Biochemist: The target is the IS66 family insertion sequence element accessory protein TnpB.

Target sequence: MILSSAIRAYVYAEAVDMRKSIDALGQIVAMSMGLNPLSGHVFVFIARRRDKAKLLVWDRHGFWVLYKRLERGRFADPARLAGNGIAMSELVAWLDGIDLSRVKRLPAVTASMVA

Starting nanobody binder: QVQLQESGGGLVMTGGSLRLSCAVSGRTSSIFIMAWFRQAPGKEREFVSGMFMSVRFTYSADSVKDRFTISRDKTKNTVYLQMNSLKPEDTAVYYCAALLNRSAPYIREVSEFDYWGQGTQVTVSS

Predicted complex (target, then binder):
Amino acid sequence: MILSSAIRAYVYAEAVDMRKSIDALGQIVAMSMGLNPLSGHVFVFIARRRDKAKLLVWDRHGFWVLYKRLERGRFADPARLAGNGIAMSELVAWLDGIDLSRVKRLPAVTASMVA
Amino acid sequence: QVQLQESGGGLVMTGGSLRLSCAVSGRTSSIFIMAWFRQAPGKEREFVSGMFMSVRFTYSADSVKDRFTISRDKTKNTVYLQMNSLKPEDTAVYYCAALLNRSAPYIREVSEFDYWGQGTQVTVSS
């Protein structure tokens, strides 16, 4: 489901109250991020203390919320991840506590789009 | 397929209110998002407010979010834009638009919207 290579994760840069409803989170995606909450992409919301995260995702029938609470430690600062979205592999790494700003990427190669 | 016709524009004083209407006809069940855009003289068409037809989300540009409200009357196939506390910078031609692609990644972009009305002029005087 969330491991398709075509699916992106979009991280909201501001802290969010984890008590917000599915509808409230969807409105943040539409209002604040300008993105389609029904696209099937993953939208990531992080608590002020960065100890909790909610992932909002639409499937064919409704919204899912995946909710992770760290019992120790904090997620890395979400402002560094805000923008054009990240790969699902990057989201998984960040959720495991990896600091993506210190990770080296393989160079991208596209024969039809060589730039 | 989908036809859109705006009405309700006109001249209004600063601080006043106006309600625009967008009559929707044709294959209305295919519409994913209805939205309002506006274009001031010499400027690009810009997003104002939008609503999803299948969920109860609405979304608006920051400059209008506390003053403008999008809504609909399902029985009349009409979408409204209630504009309150109007300012001279709100002067523009207002367009309603329909987006059909449920998988569109961006929902504020002119290029994503498939059908457009002819526009209605709103003029806000000092």

Structural biologist: Every structure and effect on binding here is computed from a prediction of the interface, rather than measured.

Biochemist: In the first round, does F57A with S103G strengthen binding to the target?

Structural biologist: No, predicted binding gets weaker. Binder Phe57, in CDR2, lies against target Asp23, Gly26, Gln27, Pro37, Leu38 and Phe63, while Ser103, in CDR3, only grazes target Asn36. The variant cannot be placed reliably. Losing the ring is the likelier cause, but the two substitutions are not separated.

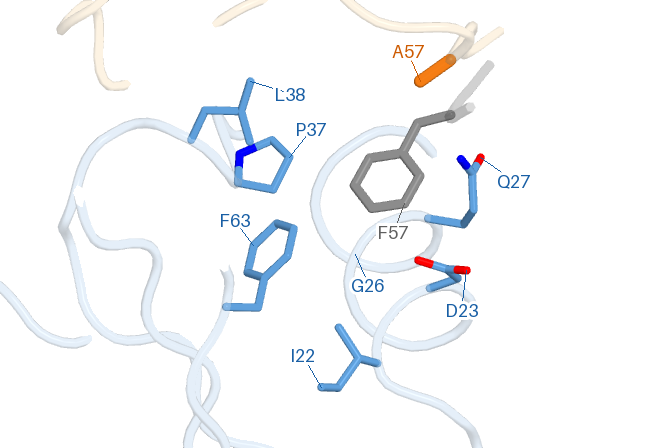
F57A, with the old side chain gray, the new one orange and target residues blue, including Gln27, Pro37, Leu38 and Phe63. Here and below, any dashes link polar atoms that lie close in one sampled model; the text follows the consensus of the predictions, so the two can differ.

Biochemist: Is Y59R expected to increase affinity?

Structural biologist: No, a large decrease is expected. Binder Tyr59, in CDR2, rests on Ala30 and Met31 of a target helix, and with arginine no dependable binding arrangement emerges. That nonpolar surface probably suits a ring better than a flexible, charged side chain.

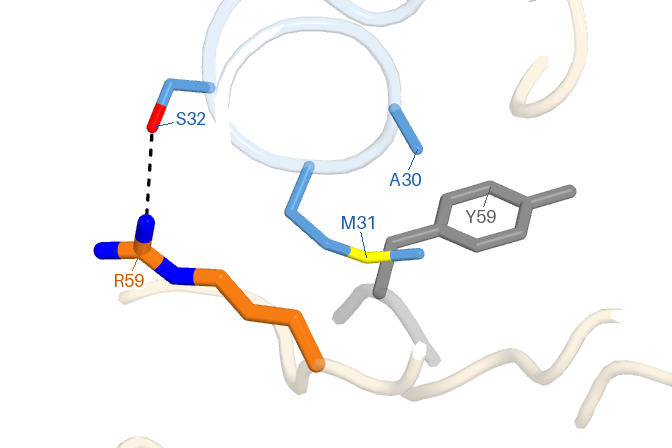
Y59R beside target Ala30, Met31 and Ser32.

Biochemist: Does the S103T variant enhance binding?

Structural biologist: No, modelled binding is essentially unaltered, so the starting design remains the running best. The serine brushes target Asn36, and threonine brushes both Asn36 and Ser39. Binder Ile107 also gains a backbone hydrogen bond with target Gly34, without evident benefit.

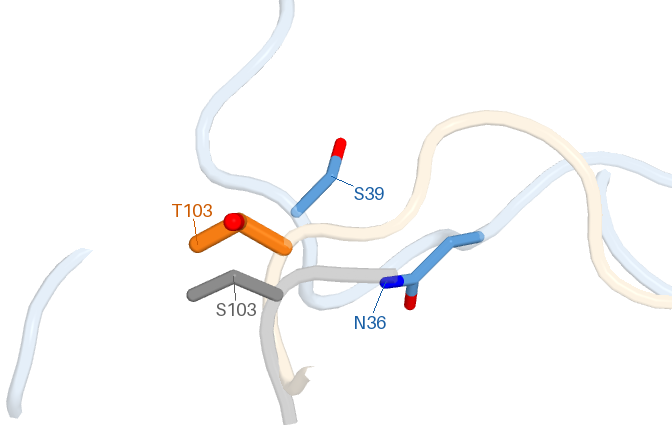
S103T near target Asn36 and Ser39.

Biochemist: Does the T58Y variant bind more tightly than the running best?

Structural biologist: Yes, it is predicted to bind more tightly, and T58Y is carried forward. Binder Thr58, in CDR2, hardly reaches target Gln27 and Met31, whereas Tyr58 hydrogen-bonds to that glutamine through its own backbone. Such a bond does not require tyrosine, so the ring may help by settling this segment against the target helix.

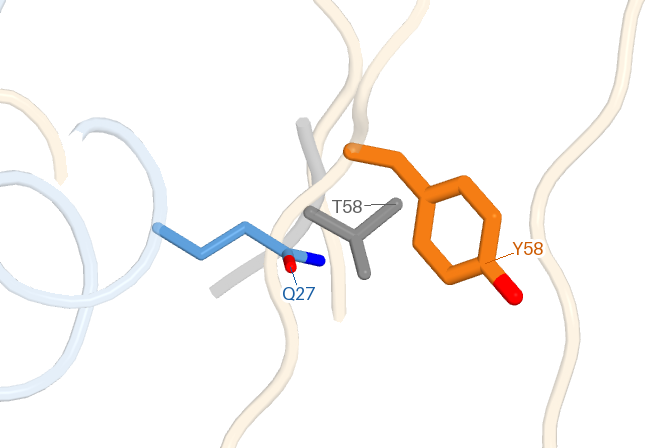
T58Y next to target Gln27.

Biochemist: Is V55M worth synthesizing if my goal is tighter binding?

Structural biologist: No, it is predicted to bind worse. Binder Val55, in CDR2, touches target Leu38 and Trp58, and methionine keeps only the leucine contact. A long, flexible side chain may fit here less well than a compact one, though the lost contact need not be the cause.

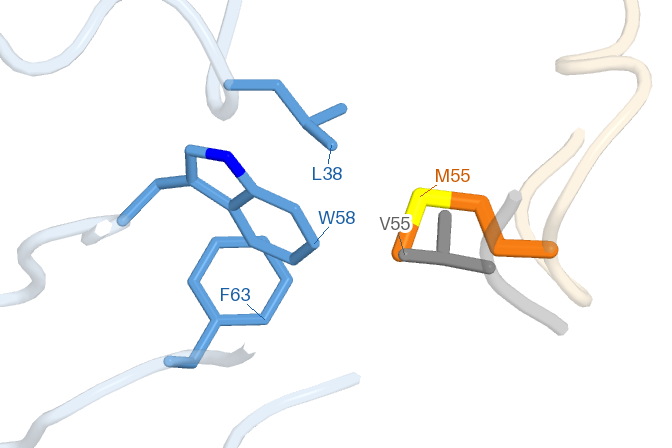
V55M with target Leu38, Trp58 and Phe63.

Biochemist: Does S54L gain or lose affinity compared with the running best?

Structural biologist: Neither, computed affinity is conserved, and Ser54 stays. In CDR2, leucine turns a glancing contact with target Leu38 into real packing. Binder Phe57 and Ile107 pick up contacts with target Leu38 and Gly34 respectively, while binder Val55 loses target Trp58. Extra nonpolar contact does not automatically pay.

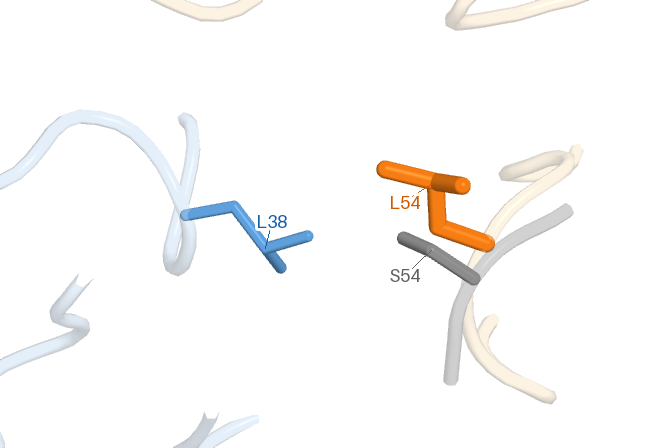
S54L beside target Leu38.

Biochemist: Does V55T together with R108K strengthen binding?

Structural biologist: Yes, the pair strengthens predicted binding, and both join the running best. Binder Thr55, branched like valine but more polar, keeps target Leu38 and gives up Trp58. In CDR3, Arg108 hydrogen-bonds to the backbone of target Met31, whereas Lys108 lies against target Gly34.

Binder Tyr58 now packs against target Gln27 and Met31, and binder Phe57 gains contact with target Leu38. CDR2 may therefore be better seated, but neither substitution can take the credit alone.

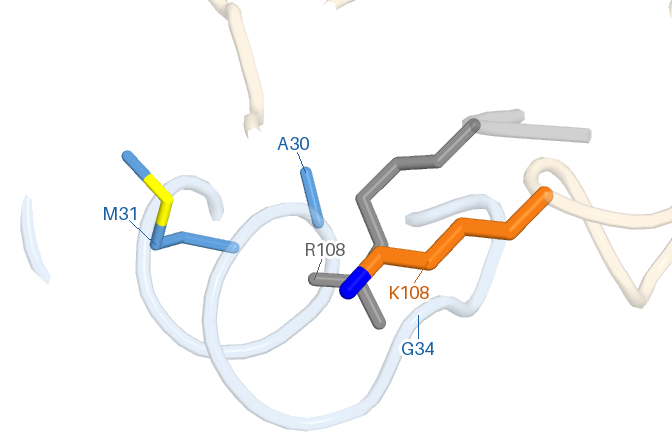
R108K near target Ala30, Met31 and Gly34.

Biochemist: Is the reversal Y58T expected to increase affinity?

Structural biologist: No, a large decrease is expected. Threonine retains the backbone hydrogen bond to target Gln27 but loses the ring's packing against Gln27 and Met31. Binder Phe52 also loses target Ala30, and binder Phe57 loses target Leu38, although binder Lys108 gains target Met31. Since the hydrogen bond survives, the tyrosine's value seems to lie in its ring, which may also support its neighbours.

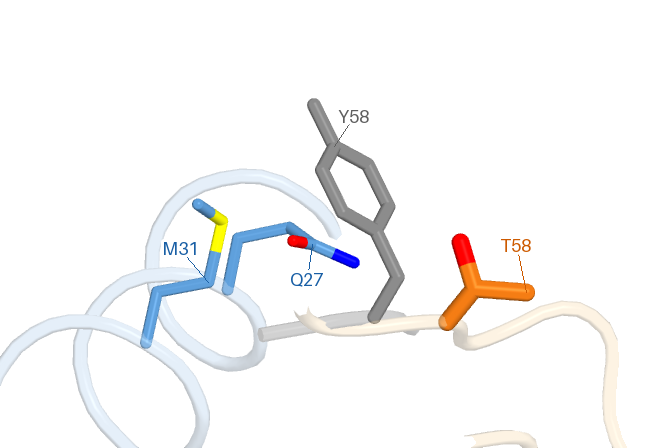
Y58T beside target Gln27 and Met31.

Biochemist: Does the F52V variant enhance binding?

Structural biologist: No, it greatly reduces modelled binding. Binder Phe52, in CDR2, spans Ala30 on the target helix and Pro37 and Leu38 on the following loop. Valine makes no lasting target contact, and binder Tyr58 loses its packing against target Gln27. Being hydrophobic is apparently not enough without the reach to bridge helix and loop.

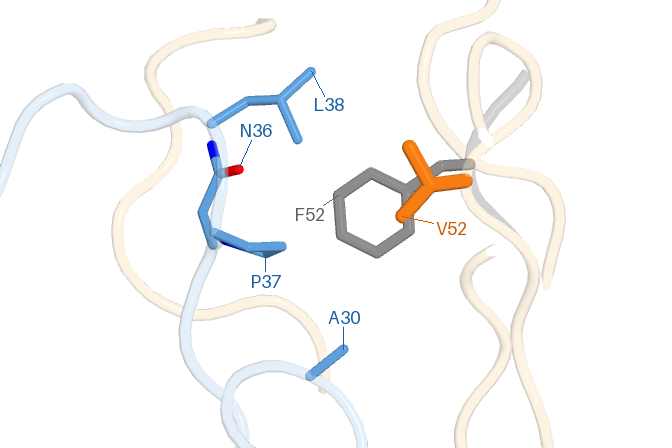
F52V with target Ala30, Asn36, Pro37 and Leu38.

Biochemist: Does Y106D bind the target more tightly than the running best?

Structural biologist: No, predicted binding is weaker. Binder Tyr106, in CDR3, leans on target Leu35, while aspartate only skims target Gly34. The cost could come from lost packing or from placing a negative charge, which prefers water, beside a nonpolar side chain.

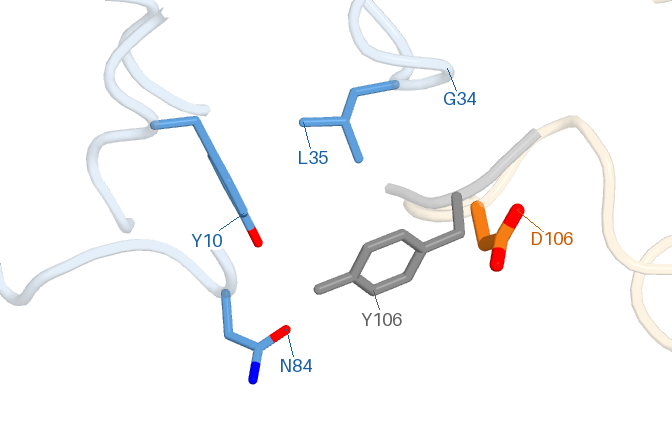
Y106D near target Tyr10, Gly34, Leu35 and Asn84.

Biochemist: Would I107M be worth making for tighter binding?

Structural biologist: No, it is expected to bind worse. Binder Ile107, in CDR3, contacts target Ala30, Gly34, Leu35 and Asn36, and shares a backbone hydrogen bond with that glycine. Methionine keeps only the Leu35 and Asn36 contacts. The backbone bond between binder Pro105 and target Asn36 also goes, and binder Phe52 trades target Ala30 for Asn36. Isoleucine's branched shape may hold the two backbones in register.

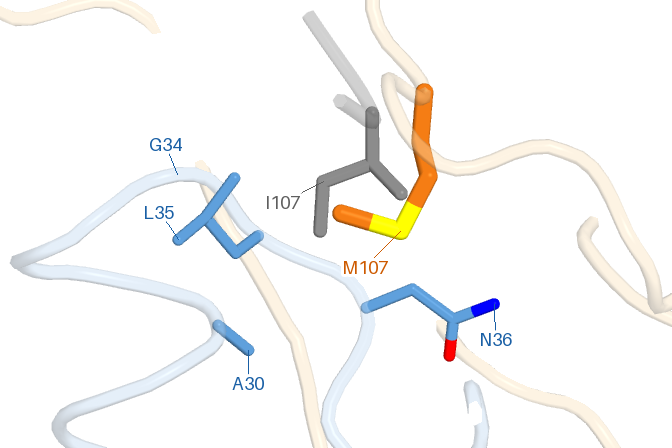
I107M with target Ala30, Gly34, Leu35 and Asn36.

Biochemist: Does Y58T combined with R102N gain or lose affinity?

Structural biologist: It loses a great deal of predicted affinity. In CDR3, Asn102 keeps the backbone hydrogen bond that Arg102 makes to target Asn36. Binder Thr58 again keeps its backbone bond but lacks the packing against target Gln27 and Met31, and binder Phe52 and Phe57 again lose target Ala30 and Leu38 respectively. A new contact from binder Lys65 to target Met31 does not compensate. Y58T alone fares similarly, so it could account for the loss.

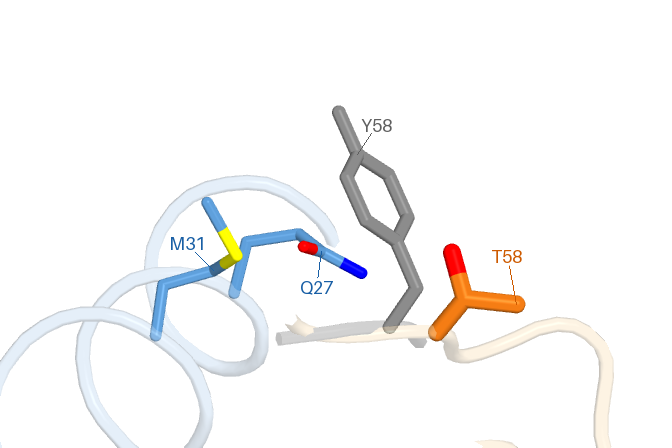
Y58T next to target Gln27 and Met31.

Biochemist: Does P105L strengthen binding?

Structural biologist: Yes, it strengthens computed binding and enters the running best. Binder Pro105, in CDR3, offers a backbone-to-backbone hydrogen bond with target Asn36. Leucine preserves it and adds packing against target Tyr10, Leu35 and His41. Elsewhere, binder Phe52 gains target Asn36 and binder Ile107 loses target Ala30. The benefit plausibly comes from a larger nonpolar side chain covering a patch that proline leaves open.

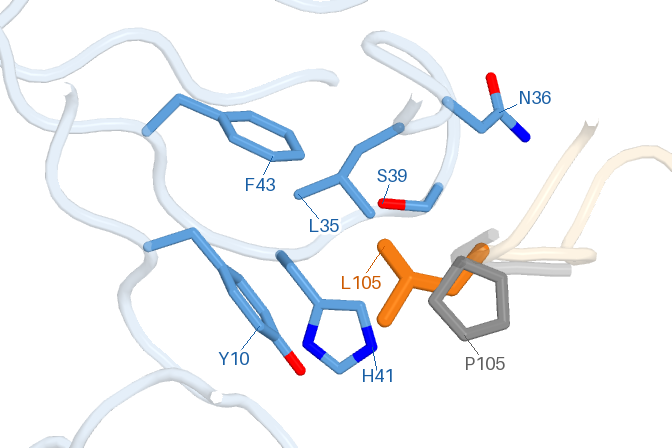
P105L among target Tyr10, Leu35, Asn36 and His41.

Biochemist: Is Y106N expected to raise affinity?

Structural biologist: No, little change is expected, and Tyr106 stays. Asparagine gives up the packing against target Leu35, only brushing it and Gly34. The ring thus seems dispensable here, which points to charge as aspartate's problem. That inference is tentative, because binder Leu105 now also covers target Leu35 and may cushion the loss.

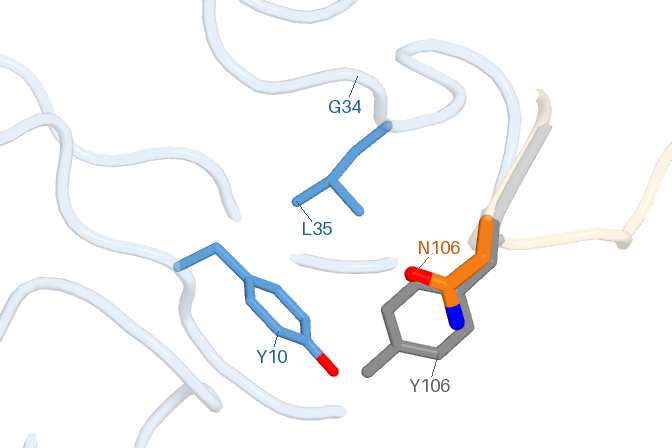
Y106N near target Tyr10, Gly34 and Leu35.

Biochemist: Does the M53L variant enhance binding?

Structural biologist: No, predicted binding is about the same, so the substitution is not kept. Neither methionine nor leucine at this CDR2 position touches the target consistently, which fits a neutral exchange of similar nonpolar residues.

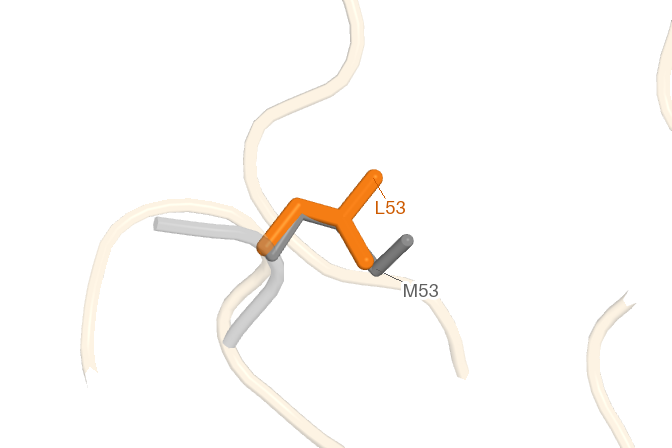
M53L, with no target residue close enough to be drawn.

Biochemist: Does T55S bind more tightly than the running best?

Structural biologist: No, modelled binding is essentially unchanged, and Thr55 stays. Serine lacks threonine's methyl group, and packing against target Leu38 fades to a light touch. Binder Phe52 loses target Ala30 and binder Phe57 loses target Leu38. Those same losses accompany Y58T, so its penalty more likely comes from the missing ring itself.

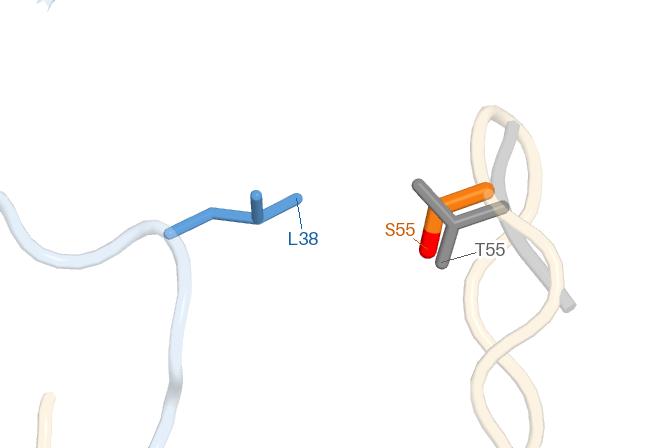
T55S beside target Leu38.

Biochemist: Is R102M worth synthesizing for tighter binding?

Structural biologist: Probably not, as predicted binding looks unchanged, and Arg102 stays. Both residues hydrogen-bond to target Asn36 through the binder's backbone, so the side chain and its charge seem to matter little.

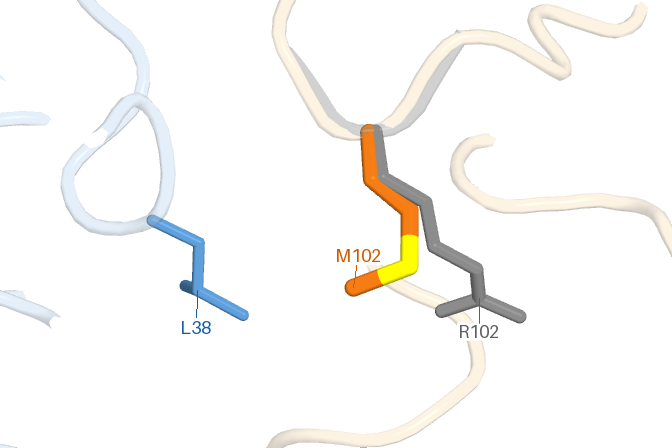
R102M near target Leu38.

Biochemist: Does F52K gain or lose affinity against the running best?

Structural biologist: It loses affinity heavily in the prediction. Binder Phe52 now lies against target Ala30, Asn36, Pro37 and Leu38, and the lysine variant has no trustworthy placement. Lysine has length, but probably cannot replace a flat nonpolar face, and its charge would be costly to bury.

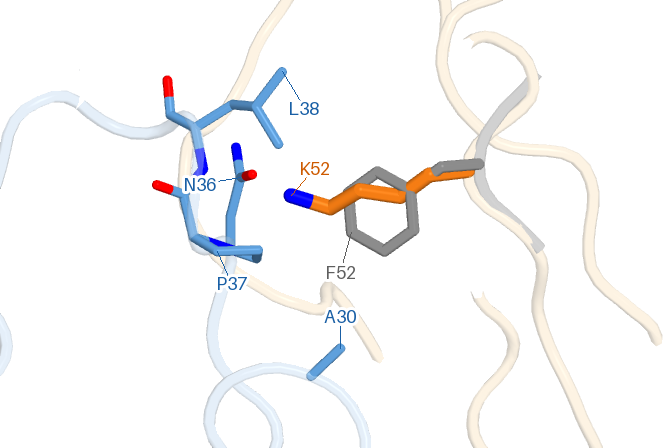
F52K laid onto the earlier design's pose, with target Ala30, Asn36, Pro37 and Leu38.

Biochemist: Which design is best overall?

Structural biologist: The one carrying V55T, T58Y, P105L and R108K. It is predicted to bind far better than the start, and its interface is modelled with confidence.

Final sequence: QVQLQESGGGLVMTGGSLRLSCAVSGRTSSIFIMAWFRQAPGKEREFVSGMFMSTRFYYSADSVKDRFTISRDKTKNTVYLQMNSLKPEDTAVYYCAALLNRSALYIKEVSEFDYWGQGTQVTVSS

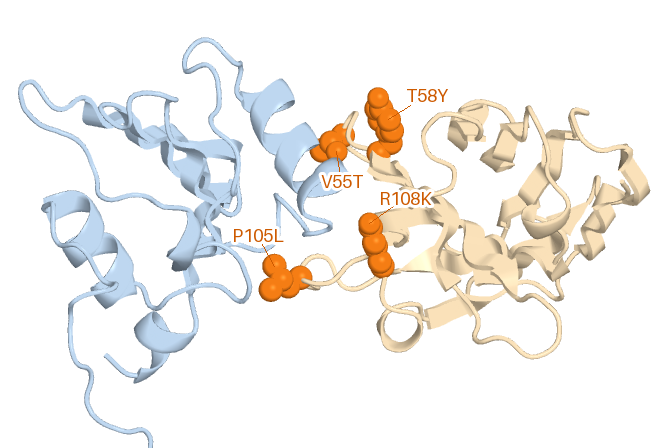
The whole final complex, with the target pale blue, the binder pale orange and the side chains that differ from the start as orange spheres.

Biochemist: What does this target want from a binder?

Structural biologist: The predictions favor an aromatic CDR2 face, with binder Phe52, Phe57, Tyr58 and Tyr59 covering the target helix around Gln27, Ala30 and Met31 and the loop at Pro37 and Leu38. The case for Phe57 rests on its contacts and a paired substitution.

In CDR3, they favor branched nonpolar side chains, with Leu105 reaching target Tyr10, Leu35 and His41, and Ile107 lying along target Gly34 to Asn36. Binder positions 102, 104 and 105 hold target Asn36 through backbone hydrogen bonds. Binder Phe32, in CDR1, also meets target Asn36 and Leu38, but is never varied.

Binder Thr55 and Lys108 are favored as a pair, while positions 53, 54, 102 and 103 tolerate the single substitutions tried without gaining. On the binder, the predictions argue against shrinking the CDR2 rings, putting methionine at 55 or 107, and introducing positive charge at 52 or 59 or negative charge at 106.